Fitting a helical minibinder to a retrotransposon beta-barrel domain

An aspartate sat in the middle of this site, between a glycine-containing loop and a stretch of nonpolar side chains. It belonged to the target, the beta-barrel domain-containing protein from Stegomyia annotated as resembling the retrovirus-related Pol polyprotein of transposon TNT 1-94. All structures and effects on binding described here were computed, not measured, and may be mistaken.

Target sequence: MVQHGRCNANEWIFDSGTSSHMCREKAILKEAKEVSDSVAVANSMETPVVAKGNVTIKVDVGGATEILDVSEVLCIPDLAMNLLSVHKICSRGHRVVFTNDVCKVIDRSGHVVAVGEQQGGLYRLRQSGRNVTCMTAPKEDIG

Starting binder sequence: MEDERARRRELLRRLYAILRELQSFFQEFLVRSGGNDEEIRRIIEEMSKFRIALLIIIKKIEEELEQ

Folding the sequences together gives this model.
């Protein structure tokens, strides 16, 4: 029996081909603006975009917890998993380096700011804590 | 009924295998091209749209199996 590699709904996968970051759930967006839009997926298909906003993710970089701010995230409820756009990351001046086991996001100064682990052919963002739940604990909500 | 659910599980297995092969293909294609070929960039964009469509189909099938 072959089990398929299903992502947790709150996990993020590095995607080499999309031009936009995409999430499954509106609840993780900060400063979300509801929209009534769509994106093309295959030639004859479109899928709804219901919101746009920003996401803050706690990530593990070399045993240290770092904060990853992801802007311009599209909420697409029909997706099976959340996607980080390698193209968008690179367009912001970062570099993404892939090896067999990991990928690394490297800023202009050469500092590694996020790591992806390869599992079942998919590179999963290495996250820390419980920010994989639908509602992240506010870091700046009160203040 | 049981045959229908078995067909859906087999379809999911094949769709996840296709997703894994697409990631491998993107890695090889990007390394080989160096990212400078306009035609290859277009192919990658279309394959990415296909990957997103697969993720949508996978979610639908998984939801049907949970009924």
């Amino acid at each position: 029996m072959v089990q398929h590699g299903r992502c947790n709904a709150n996990e993020w996968i590095f995607d080499s081909g999309t031009s936009s970051h995409m999430c499954r759930e509106k609840a993780i967006l900060k400063e979300a603006k509801e929209v009534s839009d769509s994106v093309a997926v295959a030639n004859s298909m479109e899928t709804p975009v219901v919101a746009k906003g920003n996401v803050t993710i706690k990530v593990d970089v070399g045993g240290a917890t770092e904060i990853l701010d992801v802007s311009e995230v599209l909420c697409i409820p029909d997706l099976a998993m959340n996607l980080l756009s390698v193209h968008k990351i690179c367009s912001r001046g970062h570099r993404v380096v892939f090896t067999n086991d990991v990928c690394k996001v490297i800023d202009r100064s050469g500092h590694v700011v996020a790591v992806g682990e390869q599992q079942g052919g998919l590179y999963r963002l290495r996250q820390s804590g419980r920010n994989v739940t639908c509602m992240t604990a506010p870091k700046e909500d009160i203040g | 009924m049981e045959d229908e659910r078995a067909r859906r599980r087999e379809l999911l297995r094949r769709l996840y295998a296709i997703l894994r092969e697409l990631q491998s293909f993107f890695q090889e294609f990007l390394v080989r091209s160096g990212g400078n070929d306009e035609e290859i960039r277009r192919i990658i964009e279309e394959m990415s749209k296909f990957r997103i469509a697969l993720l949508i189909i996978i979610k639908k099938i998984e939801e049907e199996l949970e009924q």

The 67-residue binder laid two helices against the target, with the aspartate, D15, salt-bridged to the binder's R51. Each trial mutated the running best, initially this starting design, and was compared with it.

Trial 1 combined I52→V and L55→R in the second helix and was predicted to impair binding. I52 had touched the target's M22 and V41, and L55 its L79, A80, M81 and L83. The variant could not be placed reliably, so its contacts were unknown, though a charge on that nonpolar patch was a plausible liability.

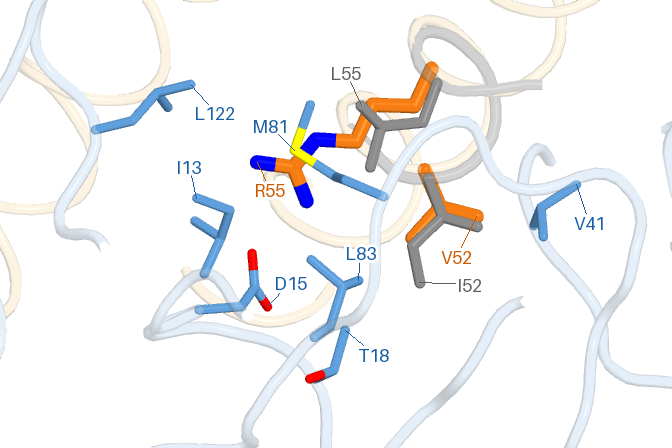
I52→V and L55→R overlaid on the earlier pose, with old side chains gray, new ones orange and target residues, including V41, M81 and L83, blue. Throughout, dashed lines are the polar contacts of just the one model drawn; the text follows the consensus of the predictions, so the two can differ.

In trial 2, L30→F in the first helix left predicted binding about the same. The leucine had only grazed the target's S16, whereas the ring reached its V86 and C90. Meanwhile the binder's S48 lost its packing against target T18. The mutation was not kept.

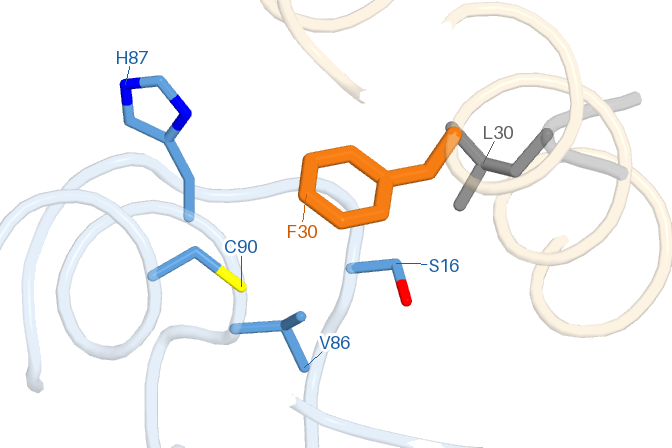
L30→F beside target S16, V86, H87 and C90.

Trial 3, R51→K with I52→L, was predicted to stabilize the complex. Lysine preserved the salt bridge to D15, and leucine added the target's T18 and L79 to the M22 and V41 that isoleucine had touched. The binder's L19 also reached target M81, and L55 formed a backbone hydrogen bond with target A80. Better seating of the helix seemed likely, although neither mutation could be credited alone. The pair became the running best.

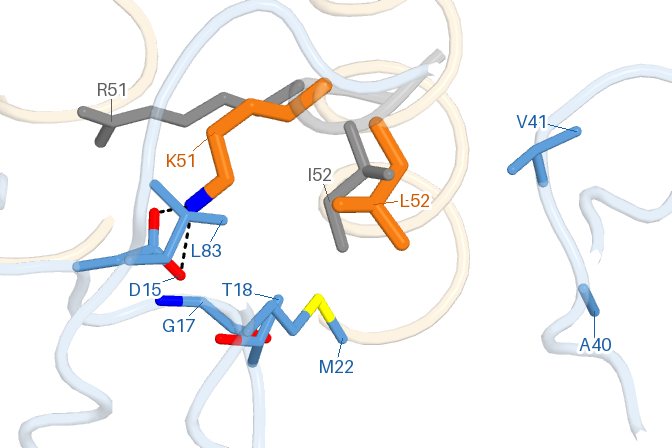
R51→K and I52→L among target D15, T18, M22 and V41.

K59→R, in trial 4, was expected to make little difference. Both side chains lay along the target's D78, L79 and A80 and hydrogen-bonded to its P77 backbone. Arginine also touched target R24, but still placed one positive charge near another. Lysine stayed.

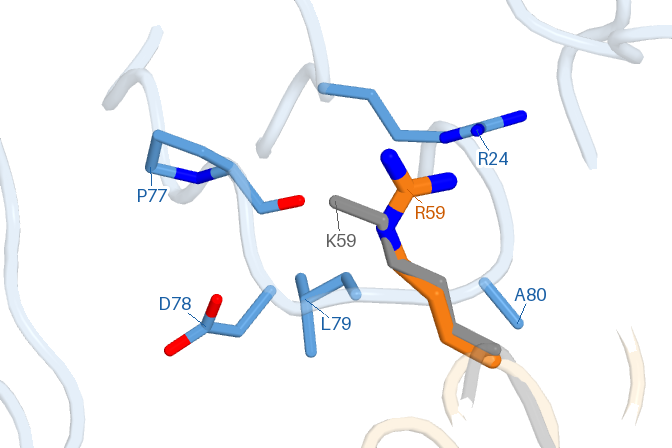
K59→R near target R24 and P77 through A80.

Trial 5 paired Q23→R with R41→A and had no clear effect on predicted binding. Position 23 exchanged a hydrogen bond to the target's F14 backbone for one to G121, and lay along G121, L122 and Y123, apparently an even trade. Binder position 41 made no lasting contact in either form. Neither mutation was retained.

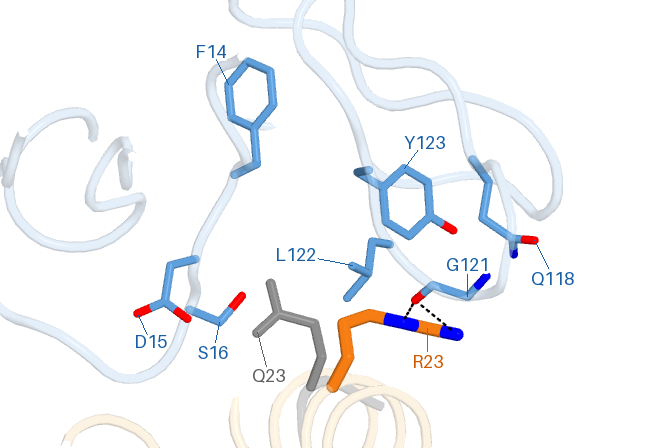
Q23→R near target F14, G121, L122 and Y123.

With Q23→A and L55→H, the trial 6 variant was predicted to bind more weakly. Alanine gave up the hydrogen bond to target F14 and scarcely reached G121 and L122. Histidine kept leucine's neighbors but lost the backbone bond to A80, and the binder's L19 left M81. Either the shortened side chain or the polar ring could have been responsible.

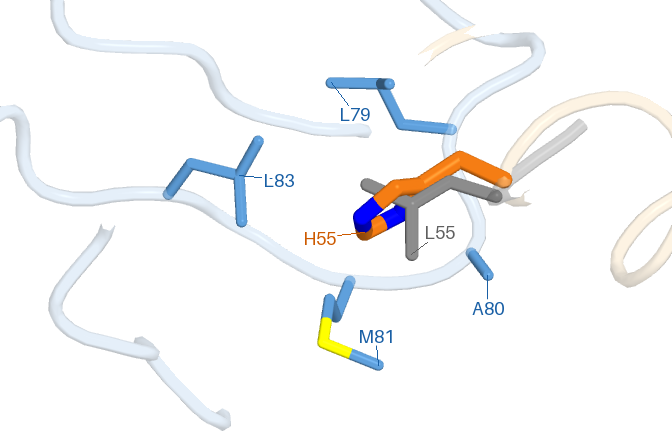
L55→H against target L79, A80, M81 and L83.

Trial 7 introduced R41→G and K51→G, and predicted binding hardly moved. Position 41 still had no steady partner, while position 51 lost its salt bridge to D15. The binder's K49 and F50 lost contacts with target A42, and Q23 gained a hydrogen bond to the target's S16 backbone. The salt bridge thus appeared dispensable here, but the glycines were not adopted.

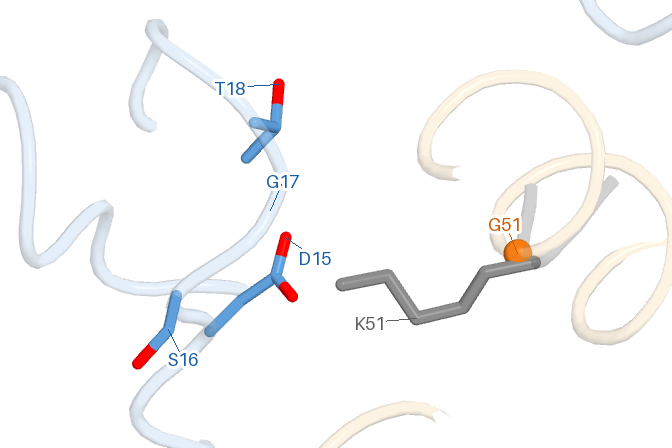
K51→G beside target D15, S16, G17 and T18.

F50→W and L55→F, together in trial 8, were expected to hurt. Tryptophan lost the contact F50 had made with target A42. Phenylalanine at 55 held on to M81, L83 and the backbone bond, but no longer packed against L79 or A80, and the binder's L19 again left M81. One or both larger rings may have fitted poorly.

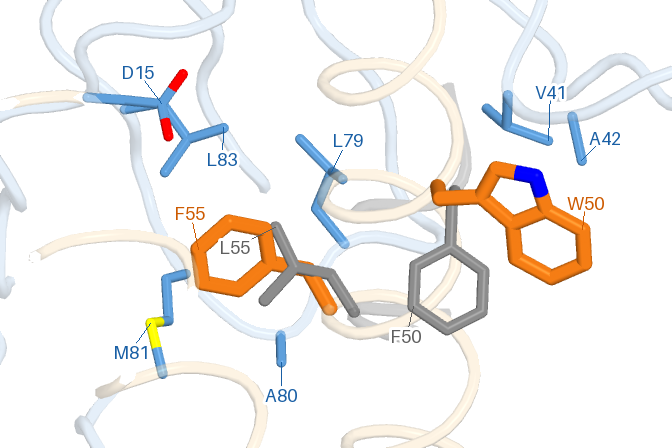
F50→W and L55→F with target A42, L79, A80, M81 and L83.

Trial 9 brought back L30→F alongside A53→Q and was predicted to improve binding. The ring now reached the target's F98 as well as V86 and C90, while glutamine settled against its V41 and A42, which alanine had only brushed. Both filled space beside nonpolar groups. Since L30→F alone had been neutral in the starting design, the gain may have depended on Q53 or on the trial 3 mutations. Both were carried into the new running best.

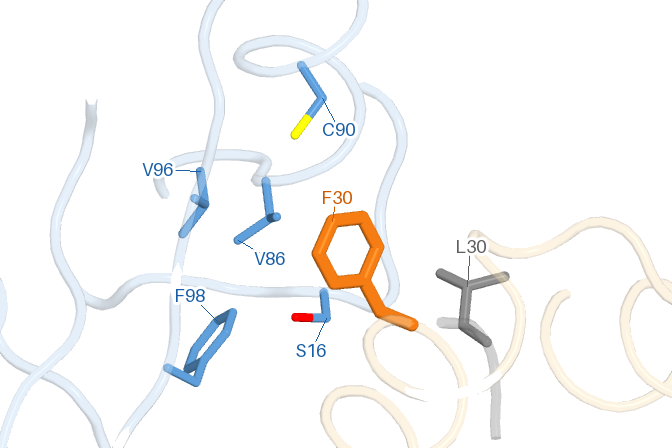
L30→F near target V86, C90, V96 and F98.

In trial 10, L55→E was predicted to destabilize the complex. Glutamate hydrogen-bonded to the backbone of target A80 and M81 but lost L83. Those bonds probably could not repay the cost of stripping water from a charge among nonpolar side chains. This single mutation gave the clearest evidence for leucine at 55.

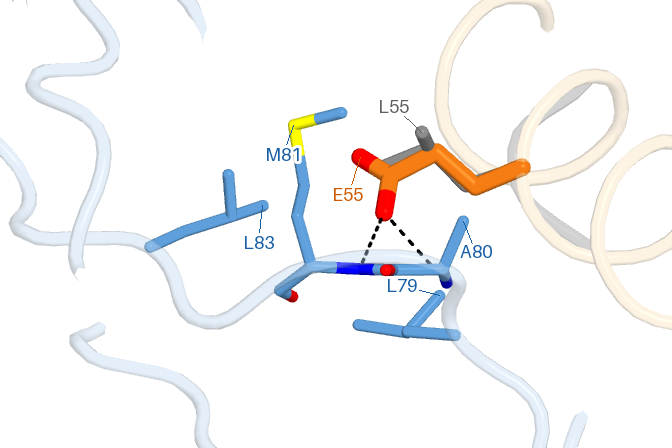
L55→E among target L79, A80, M81 and L83.

The F30→I variant of trial 11 was predicted to bind more weakly. Isoleucine touched only the target's S16, giving up V86, C90 and F98. Being hydrophobic was evidently insufficient, and the patch seemed to need the ring's reach.

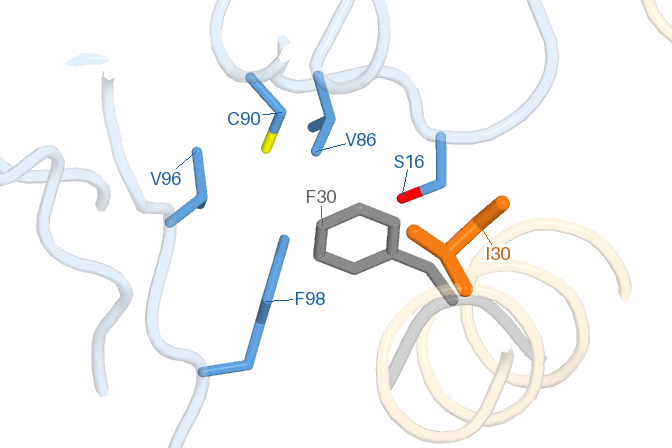
F30→I with target S16, V86, C90 and F98.

Trial 12 combined Q23→N and Q27→M and was expected to hurt severely. In the running best, Q23 hydrogen-bonded to D15 and rested on target L122, but the shorter asparagine lost the bond and only skimmed G121 and L122. Methionine kept Q27's contacts with target F98 and Y123, while the binder's F30 lost C90. These changes did not fully explain so large a drop or show which mutation caused it.

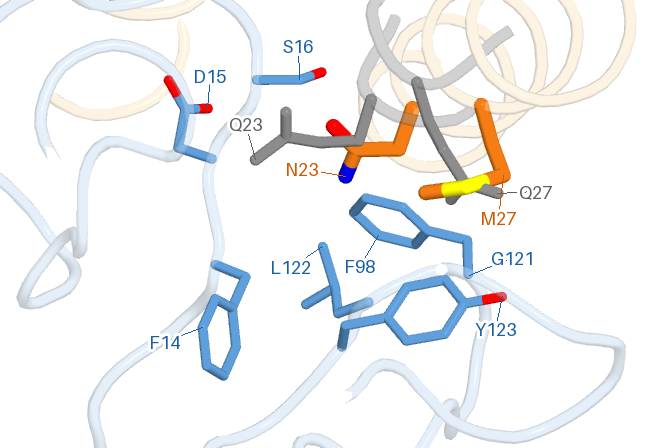
Q23→N and Q27→M near target D15, F98, L122 and Y123.

F26→K with S48→K, in trial 13, was predicted to impair binding. F26 had covered the target's S16 and G17, which lysine hardly reached, and K48 touched G17 without serine's hydrogen bond to its backbone. The binder's F30 also lost V86 and C90, suggesting that the disturbance spread along the first helix.

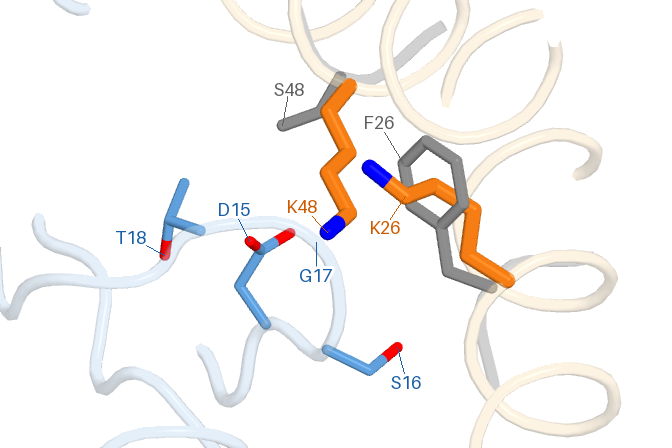
F26→K and S48→K beside target S16, G17 and T18.

Trial 14 made the single mutation Q23→M, which was predicted to stabilize the complex. Methionine could not keep glutamine's hydrogen bond to D15, but it packed against both D15 and L122, and the binder's K51 gained packing against D15 too. Close fit by a long, flexible side chain apparently outweighed the polar bond. This became the running best.

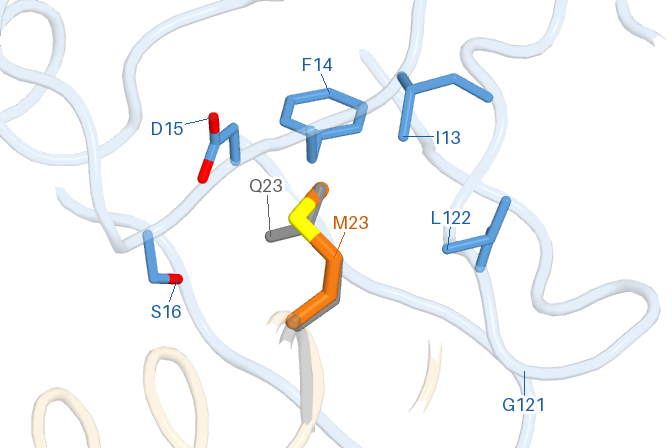
Q23→M between target D15 and L122.

In trial 15, Q27→I was predicted to destabilize the complex greatly. Glutamine had lain against the target's aromatic F98 and Y123, whereas isoleucine reached neither and merely grazed S16. The binder's F26 lost S16 as well. A shorter side chain, branched near the backbone, probably could not span the gap.

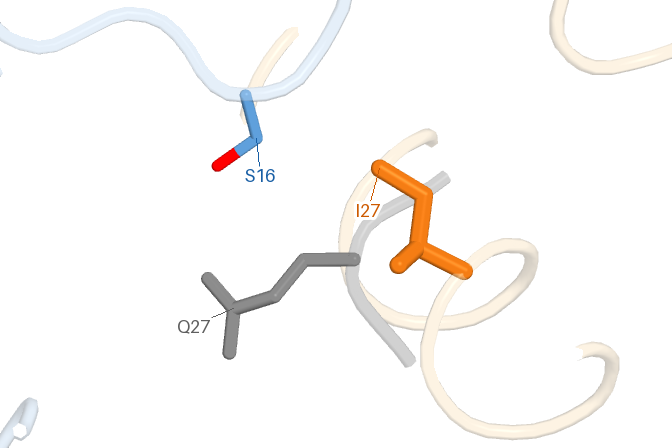
Q27→I near target S16, with the earlier binder overlaid on the new pose.

Trial 16, F26→E with S48→K, was expected to hurt. Glutamate kept G17 but lost S16 and put a negative charge near D15. K48 touched target G17 and T18, again without serine's hydrogen bond, and the binder's F30 lost F98. Because this trial and trial 13 shared S48→K, the cost of replacing F26 could not be separated out.

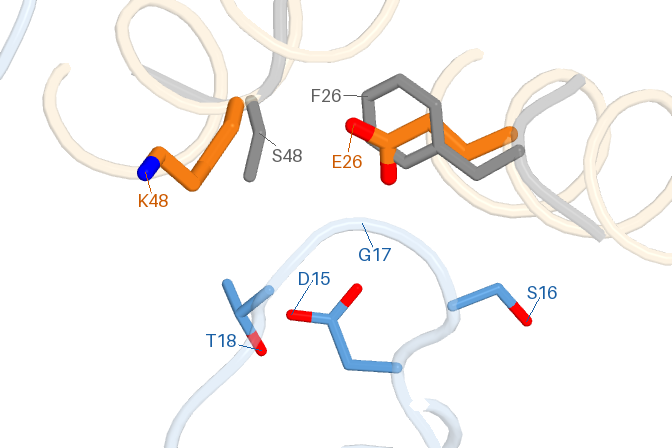
F26→E and S48→K near target D15, S16, G17 and T18.

The best design overall came from trial 14 and carried Q23→M, L30→F, R51→K, I52→L and A53→Q. It had a confidently modelled interface and was predicted to bind far more tightly than the starting design.

Final binder sequence: MEDERARRRELLRRLYAILRELMSFFQEFFVRSGGNDEEIRRIIEEMSKFKLQLLIIIKKIEEELEQ

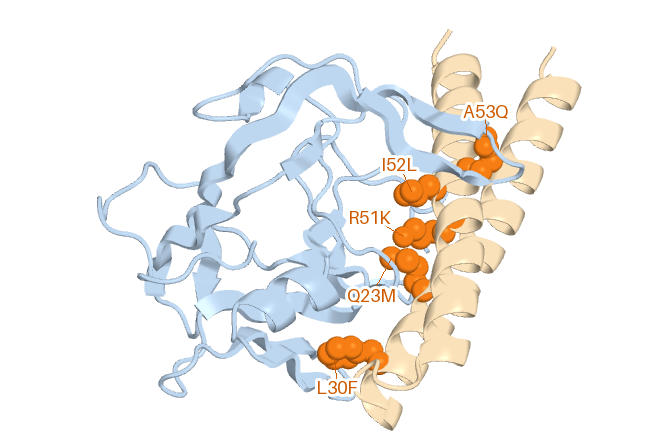
The whole final complex, with the target pale blue, the binder pale orange and side chains that differ from the start as orange spheres.

The predictions favored close, mostly nonpolar packing from both helices. On the first, that meant methionine at 23 against target D15 and L122, glutamine at 27 against F98 and Y123, and phenylalanine at 30 reaching V86, C90 and F98. On the second, it meant leucine at 55 against A80, M81 and L83, with support, from paired mutations only, for L52 and Q53 around target V41. They also favored keeping F26 and S48 together at the target's G17 loop. Binder positions 41 and 51 appeared tolerant, and 59 accepted either lysine or arginine. The changes to avoid were isoleucine at 27 or 30, a charge at 55 and, less certainly, rings at 55, short side chains at 23 and charges at 26 or 48.